# Mutating a minibinder against an archaeal translation initiation factor

The starting design was a minibinder of three helices, modelled against translation initiation factor 2 subunit beta (possibly just one domain of it) from an unclassified Candidatus Bathyarchaeota archaeon.

Target sequence: MLNLEDWAHLKELPYSLLDKVKYLLSPQYFPEEPMASSSYEEMLRRALTLLPKKPVKSERFMIPSADTVIVGNRTIIRNFKTIASTLNRKPEHLLRFLCKEAGSAGSLRDDMAEIHGKFSRSQVNRFIRRYVQSYVICPVCKRPDTHLEKHERILYIVCDACGARSPVITR

Starting binder: PPAGSEGLKSESARAVMRILLEMARRGMPALEVLKRFGNYFSDDDFEEMLDQLEDYEDWLEAQQ

The predicted pose of the binder on its target:
């Protein structure tokens, strides 16, 4: 059983994560040569031991985080095209939604988007997650493998995984 | 500063979140780690962890 007080002190020693684990399991162990240890590796190891034994989900759709920079009274999303591509959506449609959520105007420039106003990365990511729920996730099977089709002025989410065609509900 | 582990339902989510916040404080890629562990948390906890960790990282940047 891992002793948290020993772990805290072990973090400051110049030994590898493996050597530190060996020390915690057997206090008589003395590494012959210290190795520079990465505090990233140490903290990752701690997080791994705190996880549940089993995953809650078999798979989770991940969206790239928005790379935001605030310049004056504007917010630039530098990886905007990559985000839209990951969602299999036109950048223009995504931007229009973000501007509506932000209550502001914006434009596309190369691979980036510009939105008037100062919005934090978490605010931008929150807007993007709302878009995903409204326009990307299939309401039937909950998979993100979808595209949009417009028929007679009605926008549909068409699922490439289950084949469902669901009208978009924008509320 | 933003709250760190409040609003998380599972004990493991709260415990891991404390580590993620410390990783963020040290300039480590805490969001990437959270995404790697995403399948271990409920939808509610994972979304809350994302929001709080992003808010915390943004707050840290504003202190510079």
């Amino acid at each position: 059983m891992l002793n948290l007080e020993d772990w805290a002190h072990l973090k400051e020693l110049p030994y590898s994560l493996l050597d530190k684990v060996k020390y915690l399991l057997s206090p008589q162990y003395f590494p012959e040569e210290p190795m520079a240890s990465s505090s990233y590796e140490e903290m990752l190891r701690r997080a791994l031991t705190l996880l549940p034994k089993k995953p809650v989900k078999s798979e989770r759709f991940m969206i790239p985080s928005a790379d935001t920079v605030i310049v004056g009274n504007r917010t630039i999303i530098r990886n905007f095209k990559t985000i839209a591509s990951t969602l299999n959506r036109k950048p223009e449609h995504l931007l229009r939604f973000l501007c509506k959520e932000a209550g502001s105007a914006g434009s596309l420039r190369d691979d980036m988007a510009e939105i008037h106003g100062k919005f934090s990365r978490s605010q931008v990511n929150r807007f993007i997650r709302r878009y995903v729920q409204s326009y990307v996730i299939c309401p039937v099977c909950k998979r993100p493998d979808t595209h949009l089709e417009k028929h007679e002025r009605i926008l549909y989410i068409v699922c490439d995984a289950c084949g469902a065609r669901s009208p978009v509900i924008t509320r | 500063p933003p709250a760190g582990s409040e609003g998380l339902k599972s004990e493991s989510a709260r415990a891991v979140m404390r580590i993620l916040l410390e990783m963020a404080r040290r300039g480590m890629p805490a969001l990437e780690v959270l995404k790697r562990f995403g399948n271990y948390f409920s939808d509610d906890d994972f979304e809350e962890m994302l929001d709080q960790l992003e808010d915390y990282e943004d707050w840290l940047e504003a202190q510079q």

The binder's first two helices lay against a largely hydrophobic stretch of the target, from Tyr40 to Leu51. The loop after helix 2 ran alongside target residues 52 to 60, and helix 3 presented acidic side chains to target Arg121, Arg126 and Arg129. All structures and binding effects here came from prediction, not from laboratory measurement.

## Helix 3 and the contacts around it

The first trial, Y40I/L50D, came out far behind in the prediction. Binder Tyr40 had rested on target Leu51, Pro52, Lys54 and Pro55, while Leu50 only grazed target Arg129. The variant could not be placed reliably. Isoleucine may have covered less surface than the ring, and aspartate may have weakened helix 3.

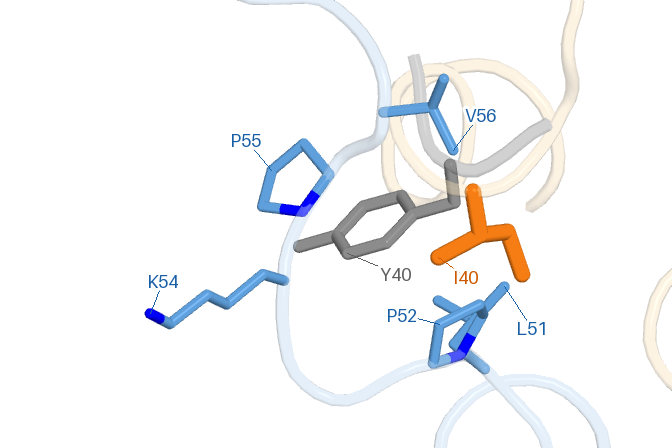
Y40I overlaid on the parent pose near target Leu51, Pro52 and Pro55, with the old side chain gray, the new one orange and target residues blue. The close-ups each come from a single predicted structure, whose polar contacts are dashed; a bond that most other predictions lack is treated as absent in the text.

L31K/L50Q was predicted to impair binding and left the pose uncertain. These binder leucines had hardly reached target Arg121 and Arg129, respectively, so lost contacts explained little. Their hydrophobic bulk may have supported the binder's own fold.

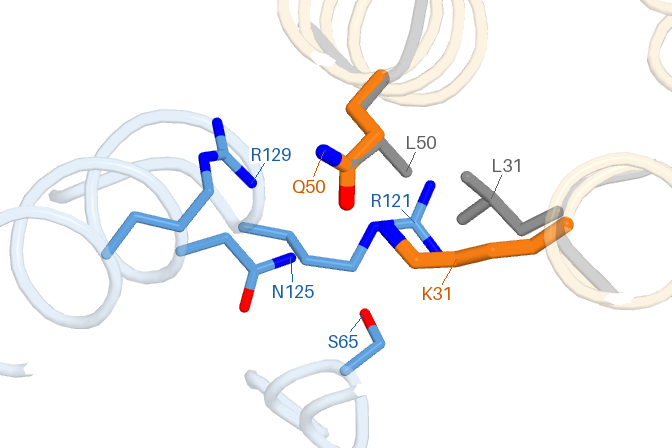
L31K/L50Q overlaid on the parent pose near target Arg121, Asn125 and Arg129.

With E22V, computed binding stayed about level. Valine in helix 1 leaned on target Met43 just as glutamate had, suggesting that this contact did not need a charge. The mutation was not kept.

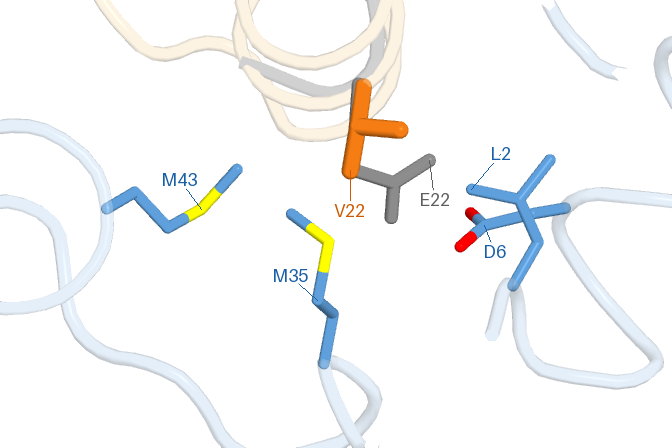
E22V near target Met35 and Met43, with the old binder overlaid on the new pose.

Computed binding went down with P29Y/D58W, and no dependable pose emerged. Binder Pro29 had sat against target Tyr40, while Asp58 formed a salt bridge with target Arg121 and a hydrogen bond to the Ser122 backbone. Tryptophan could not supply that charge, though losing the loop's rigid proline may also have mattered.

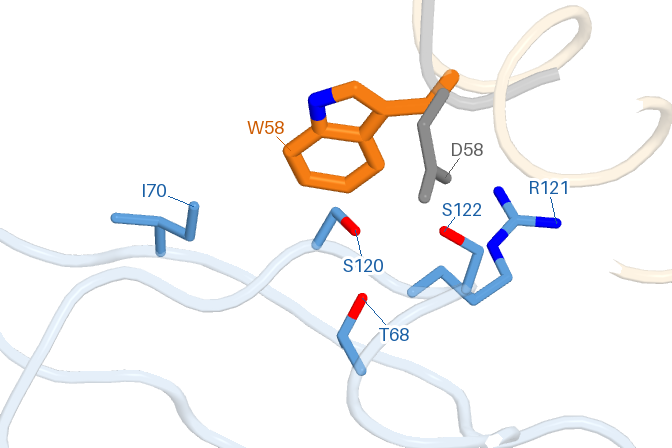
D58W beside target Ser120, Arg121 and Ser122.

F46W/E54R/E57K/D58A also came out behind, without a trustworthy pose. Binder Phe46 had contacted target Arg60 and Met62, Glu54 had paired with target Arg129, and Glu57 and Asp58 with Arg121. Turning an acidic face basic opposite arginines was a plausible cause, but no mutation was tested alone.

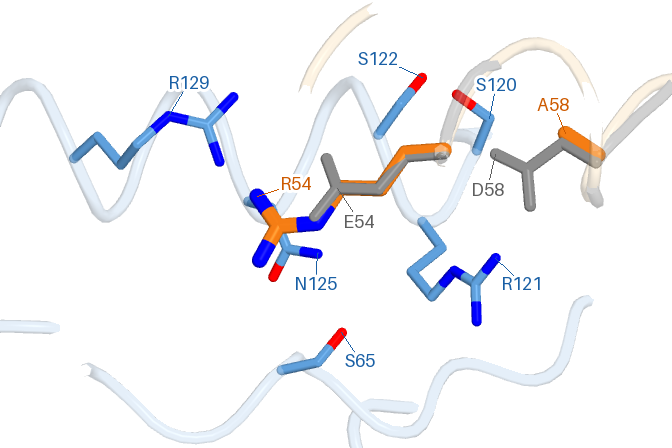
E54R and D58A overlaid on the parent pose near target Arg121, Ser122 and Arg129.

F41V/S42A/F46Y/E54R was predicted to impair binding severely, and its placement was unresolved. Besides reversing the charge facing target Arg129, it shrank binder Phe41, which had touched target Leu51, and added a hydroxyl to the ring against Arg60 and Met62. Binder Ser42 had made only marginal contact. The blame could not be divided.

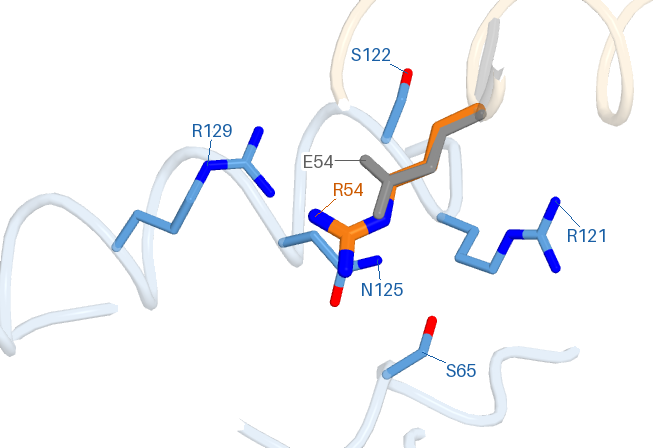
E54R overlaid on the parent pose near target Ser122, Asn125 and Arg129.

## Helices 1 and 2 and their neighbours

M28F/G38A came out far ahead in the prediction. Binder Met28, in the first connecting loop, had touched target Ser39, Tyr40 and Met43. Phenylalanine kept the latter two and reached Pro31 and Ala36, while Ala38 preserved glycine's backbone hydrogen bond to target Arg60. The ring may have filled the surface better, and alanine may have steadied helix 2. The pair became part of the parent sequence.

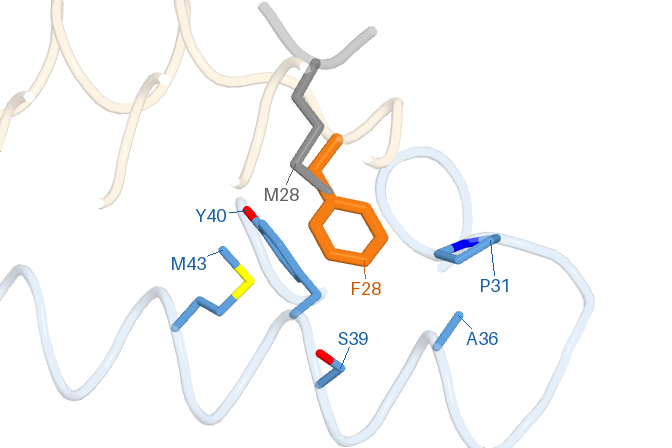
M28F among target Pro31, Ala36, Tyr40 and Met43.

Computed binding rose with S5N/V16I/D51E/E61R, and this variant became the parent sequence. Binder Ile16 added target Leu51 to valine's contact with Leu50. The longer Glu51 kept the salt bridges to target Arg126 and Arg129 and also lay against Arg129. Binder Asn5 made no lasting contact, and Arg61 brought a like charge near target Arg121, so the gain need not have come from every mutation.

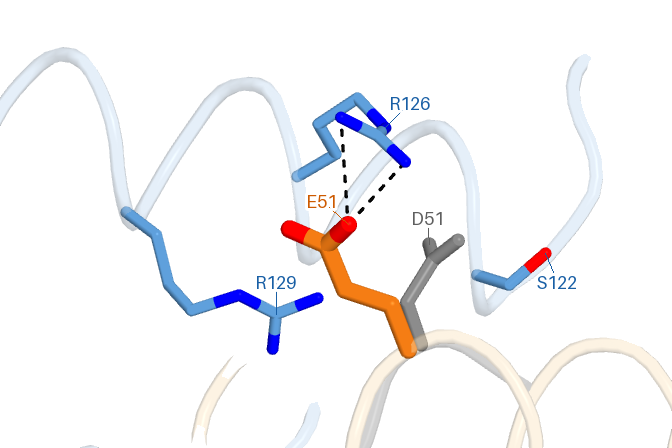
D51E facing target Arg126 and Arg129.

R36E, on its own, sent computed binding sharply down. In the parent sequence, this helix 2 arginine lay along target Lys20, Tyr23 and Leu24 and hydrogen-bonded to Tyr23. Glutamate instead paired with target Lys11, and the pose shifted, rearranging helix 1's contacts. The new salt bridge apparently could not replace arginine's long, snug fit.

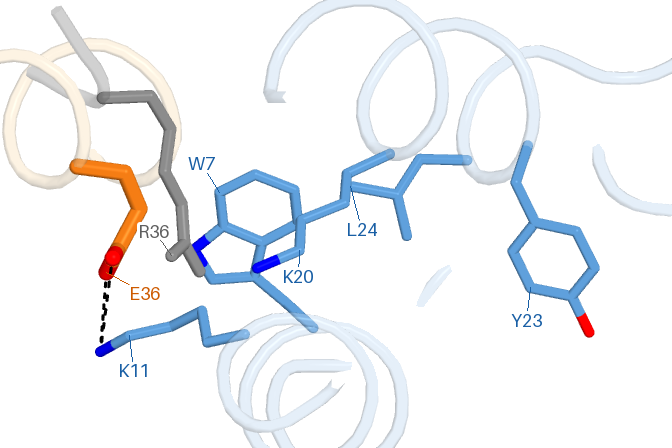
R36E with target Lys11, Lys20, Tyr23 and Leu24.

F41I came out behind in the prediction. The backbone hydrogen bond to target Arg60 survived, but binder Ser12 lost target Pro52 and Phe37 lost target Leu17. The ring may therefore have helped position neighbouring parts of the binder.

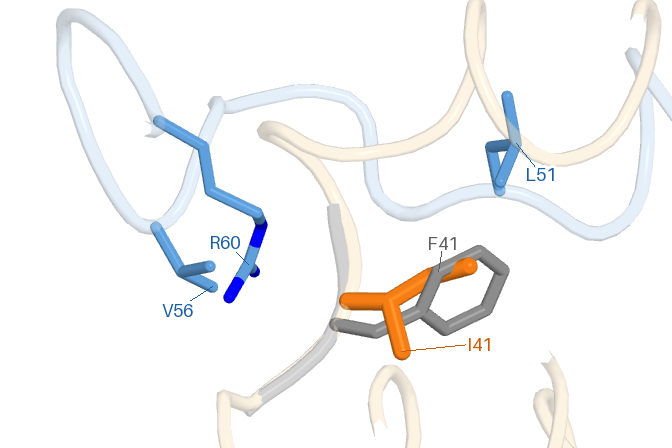
F41I near target Leu51, Val56 and Arg60.

A large drop in computed binding followed P29D/V33M/R36W/Y40K, with no reliable pose. Binder Pro29 had contacted target Tyr29 and Tyr40, Val33 had met Leu24 and Leu44, and Arg36 had spanned the Tyr23 patch. Binder Tyr40 had covered target Leu17, Leu51 and nearby prolines. Putting charges on these largely nonpolar surfaces probably hurt, although the bulkier replacements could also have contributed.

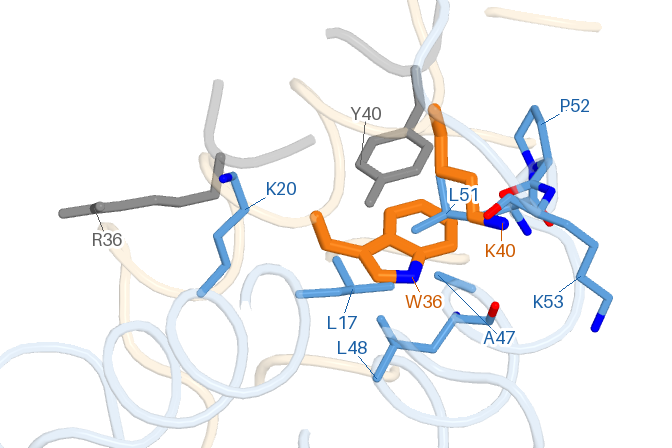
Y40K and R36W overlaid on the parent pose near target Leu17, Lys20, Leu51 and Pro52.

## The arginine face and the hydrophobic patch

L50H was predicted to impair binding greatly. Binder Leu50 had rested against target Arg129, whereas histidine only brushed Asn125, and binder Glu54 lost its salt bridge to Arg129. Together with the aspartate and glutamine variants, this suggested that position 50 needed a hydrophobic side chain, perhaps to hold helix 3 in place.

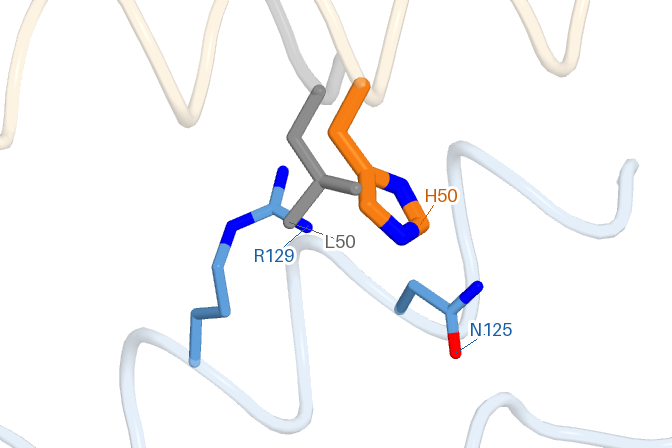
L50H near target Asn125 and Arg129.

E22M/M23V/E57Q/D58E fell far behind in the prediction and gave no credible pose. Binder Glu22 had touched target Met43, and Met23 had reached across Tyr40, Met43 and Leu44, a span valine might not cover. Glutamine removed a charge facing target Arg121, and lengthening Asp58 may have upset its hydrogen bonds to Arg121 and Ser122.

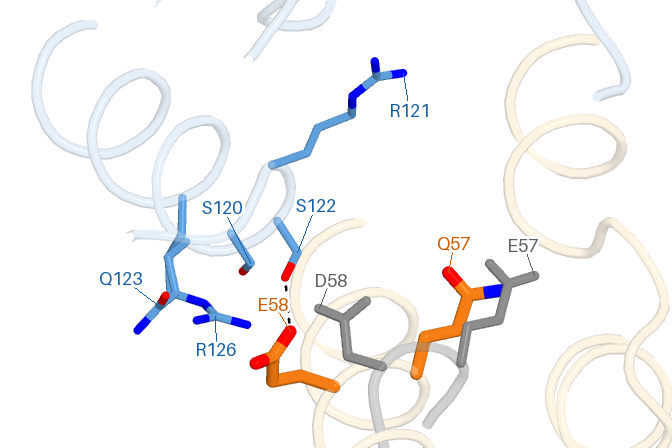
E57Q and D58E near target Arg121, Ser122 and Arg126.

Computed binding declined with F28M/F37L. Restoring methionine gave up target Pro31 and Ala36. Binder Phe37 had touched target Leu17, Leu44, Leu48 and Leu51, but leucine retained only Leu51. Both changes reduced hydrophobic coverage, so either could have been responsible.

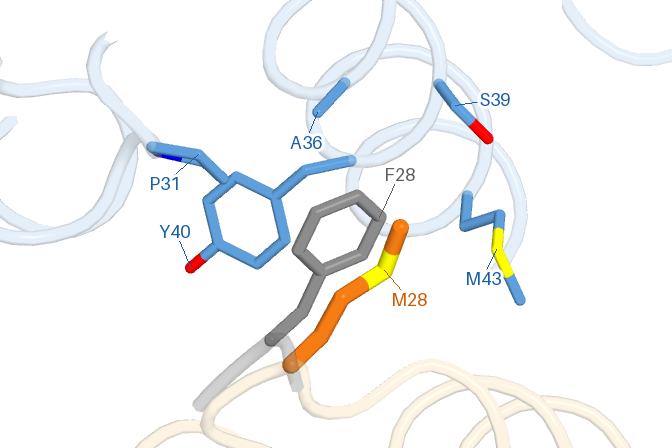
F28M near target Pro31, Ala36, Tyr40 and Met43.

E32M/R36T/E51I/E57A came out well behind in the prediction. Binder Met32 kept the contact with target Tyr29, but the short Thr36 lost Tyr23 while still touching Lys20 and Leu24. Ile51 and Ala57 gave up the salt bridges to target Arg126, Arg129 and Arg121. Polar interactions thus disappeared from separate patches at once, plausibly explaining the size of the drop.

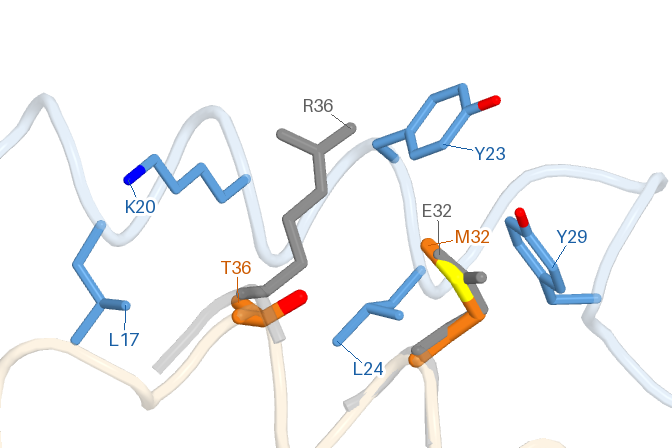
E32M and R36T near target Lys20, Tyr23, Leu24 and Tyr29.

F28Y was predicted to improve binding and was kept. Tyrosine stayed against target Ser39, Tyr40 and Met43 but left Pro31 and Ala36, and no new hydrogen bond appeared for it. On helix 3, binder Glu47 gained contact with target Arg129 while Glu54 lost its salt bridge there. These contacts did not clearly explain the gain. L50H had broken the same bridge, so that loss alone probably did not account for the histidine result.

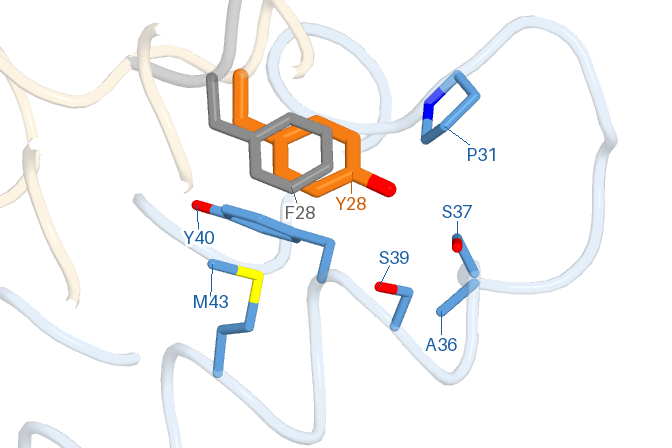
F28Y near target Ser39, Tyr40 and Met43.

## The whole interface

The best design carried S5N/V16I/M28Y/G38A/D51E/E61R. Its predicted binding was far better than the starting design's, and its interface was modelled with confidence.

Final binder: PPAGNEGLKSESARAIMRILLEMARRGYPALEVLKRFANYFSDDDFEEMLEQLEDYEDWLRAQQ

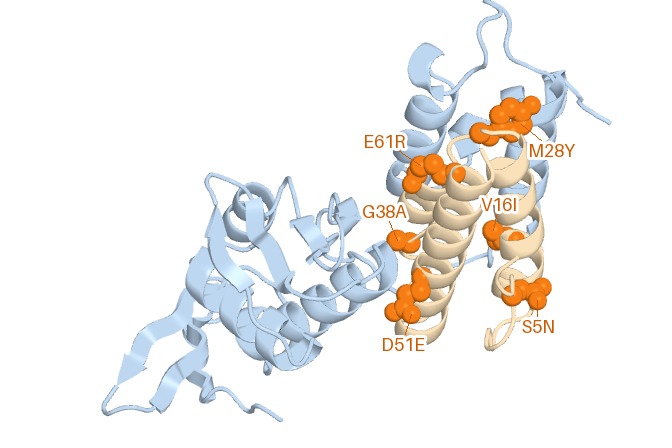
The final complex, with the target pale blue, the binder pale orange and side chains that differ from the start as orange spheres.

The predictions favored broad hydrophobic coverage of the target's Tyr40 to Leu51 stretch, supplied by binder Ile16, Ile19, Met23, Phe37 and Tyr40, with an aromatic ring at 28, preferably tyrosine. Single mutations supported keeping binder Arg36 against the target's Lys20, Tyr23 and Leu24 patch, along with Phe41 and Leu50. Position 22 tolerated valine.

Binder Ala38, Asn39 and Phe41 held the target's loop from Val56 to Arg60 through backbone hydrogen bonds, backed by salt bridges from Asp43. Opposite target Arg121, Arg126 and Arg129, the predictions favored an acidic helix 3, including Glu51, Glu54, Glu57 and Asp58, though that evidence came from combined mutations. The changes they disfavored were stripping or reversing those charges, replacing the aromatic rings with smaller or nonaromatic side chains, shortening Arg36 and making position 50 polar.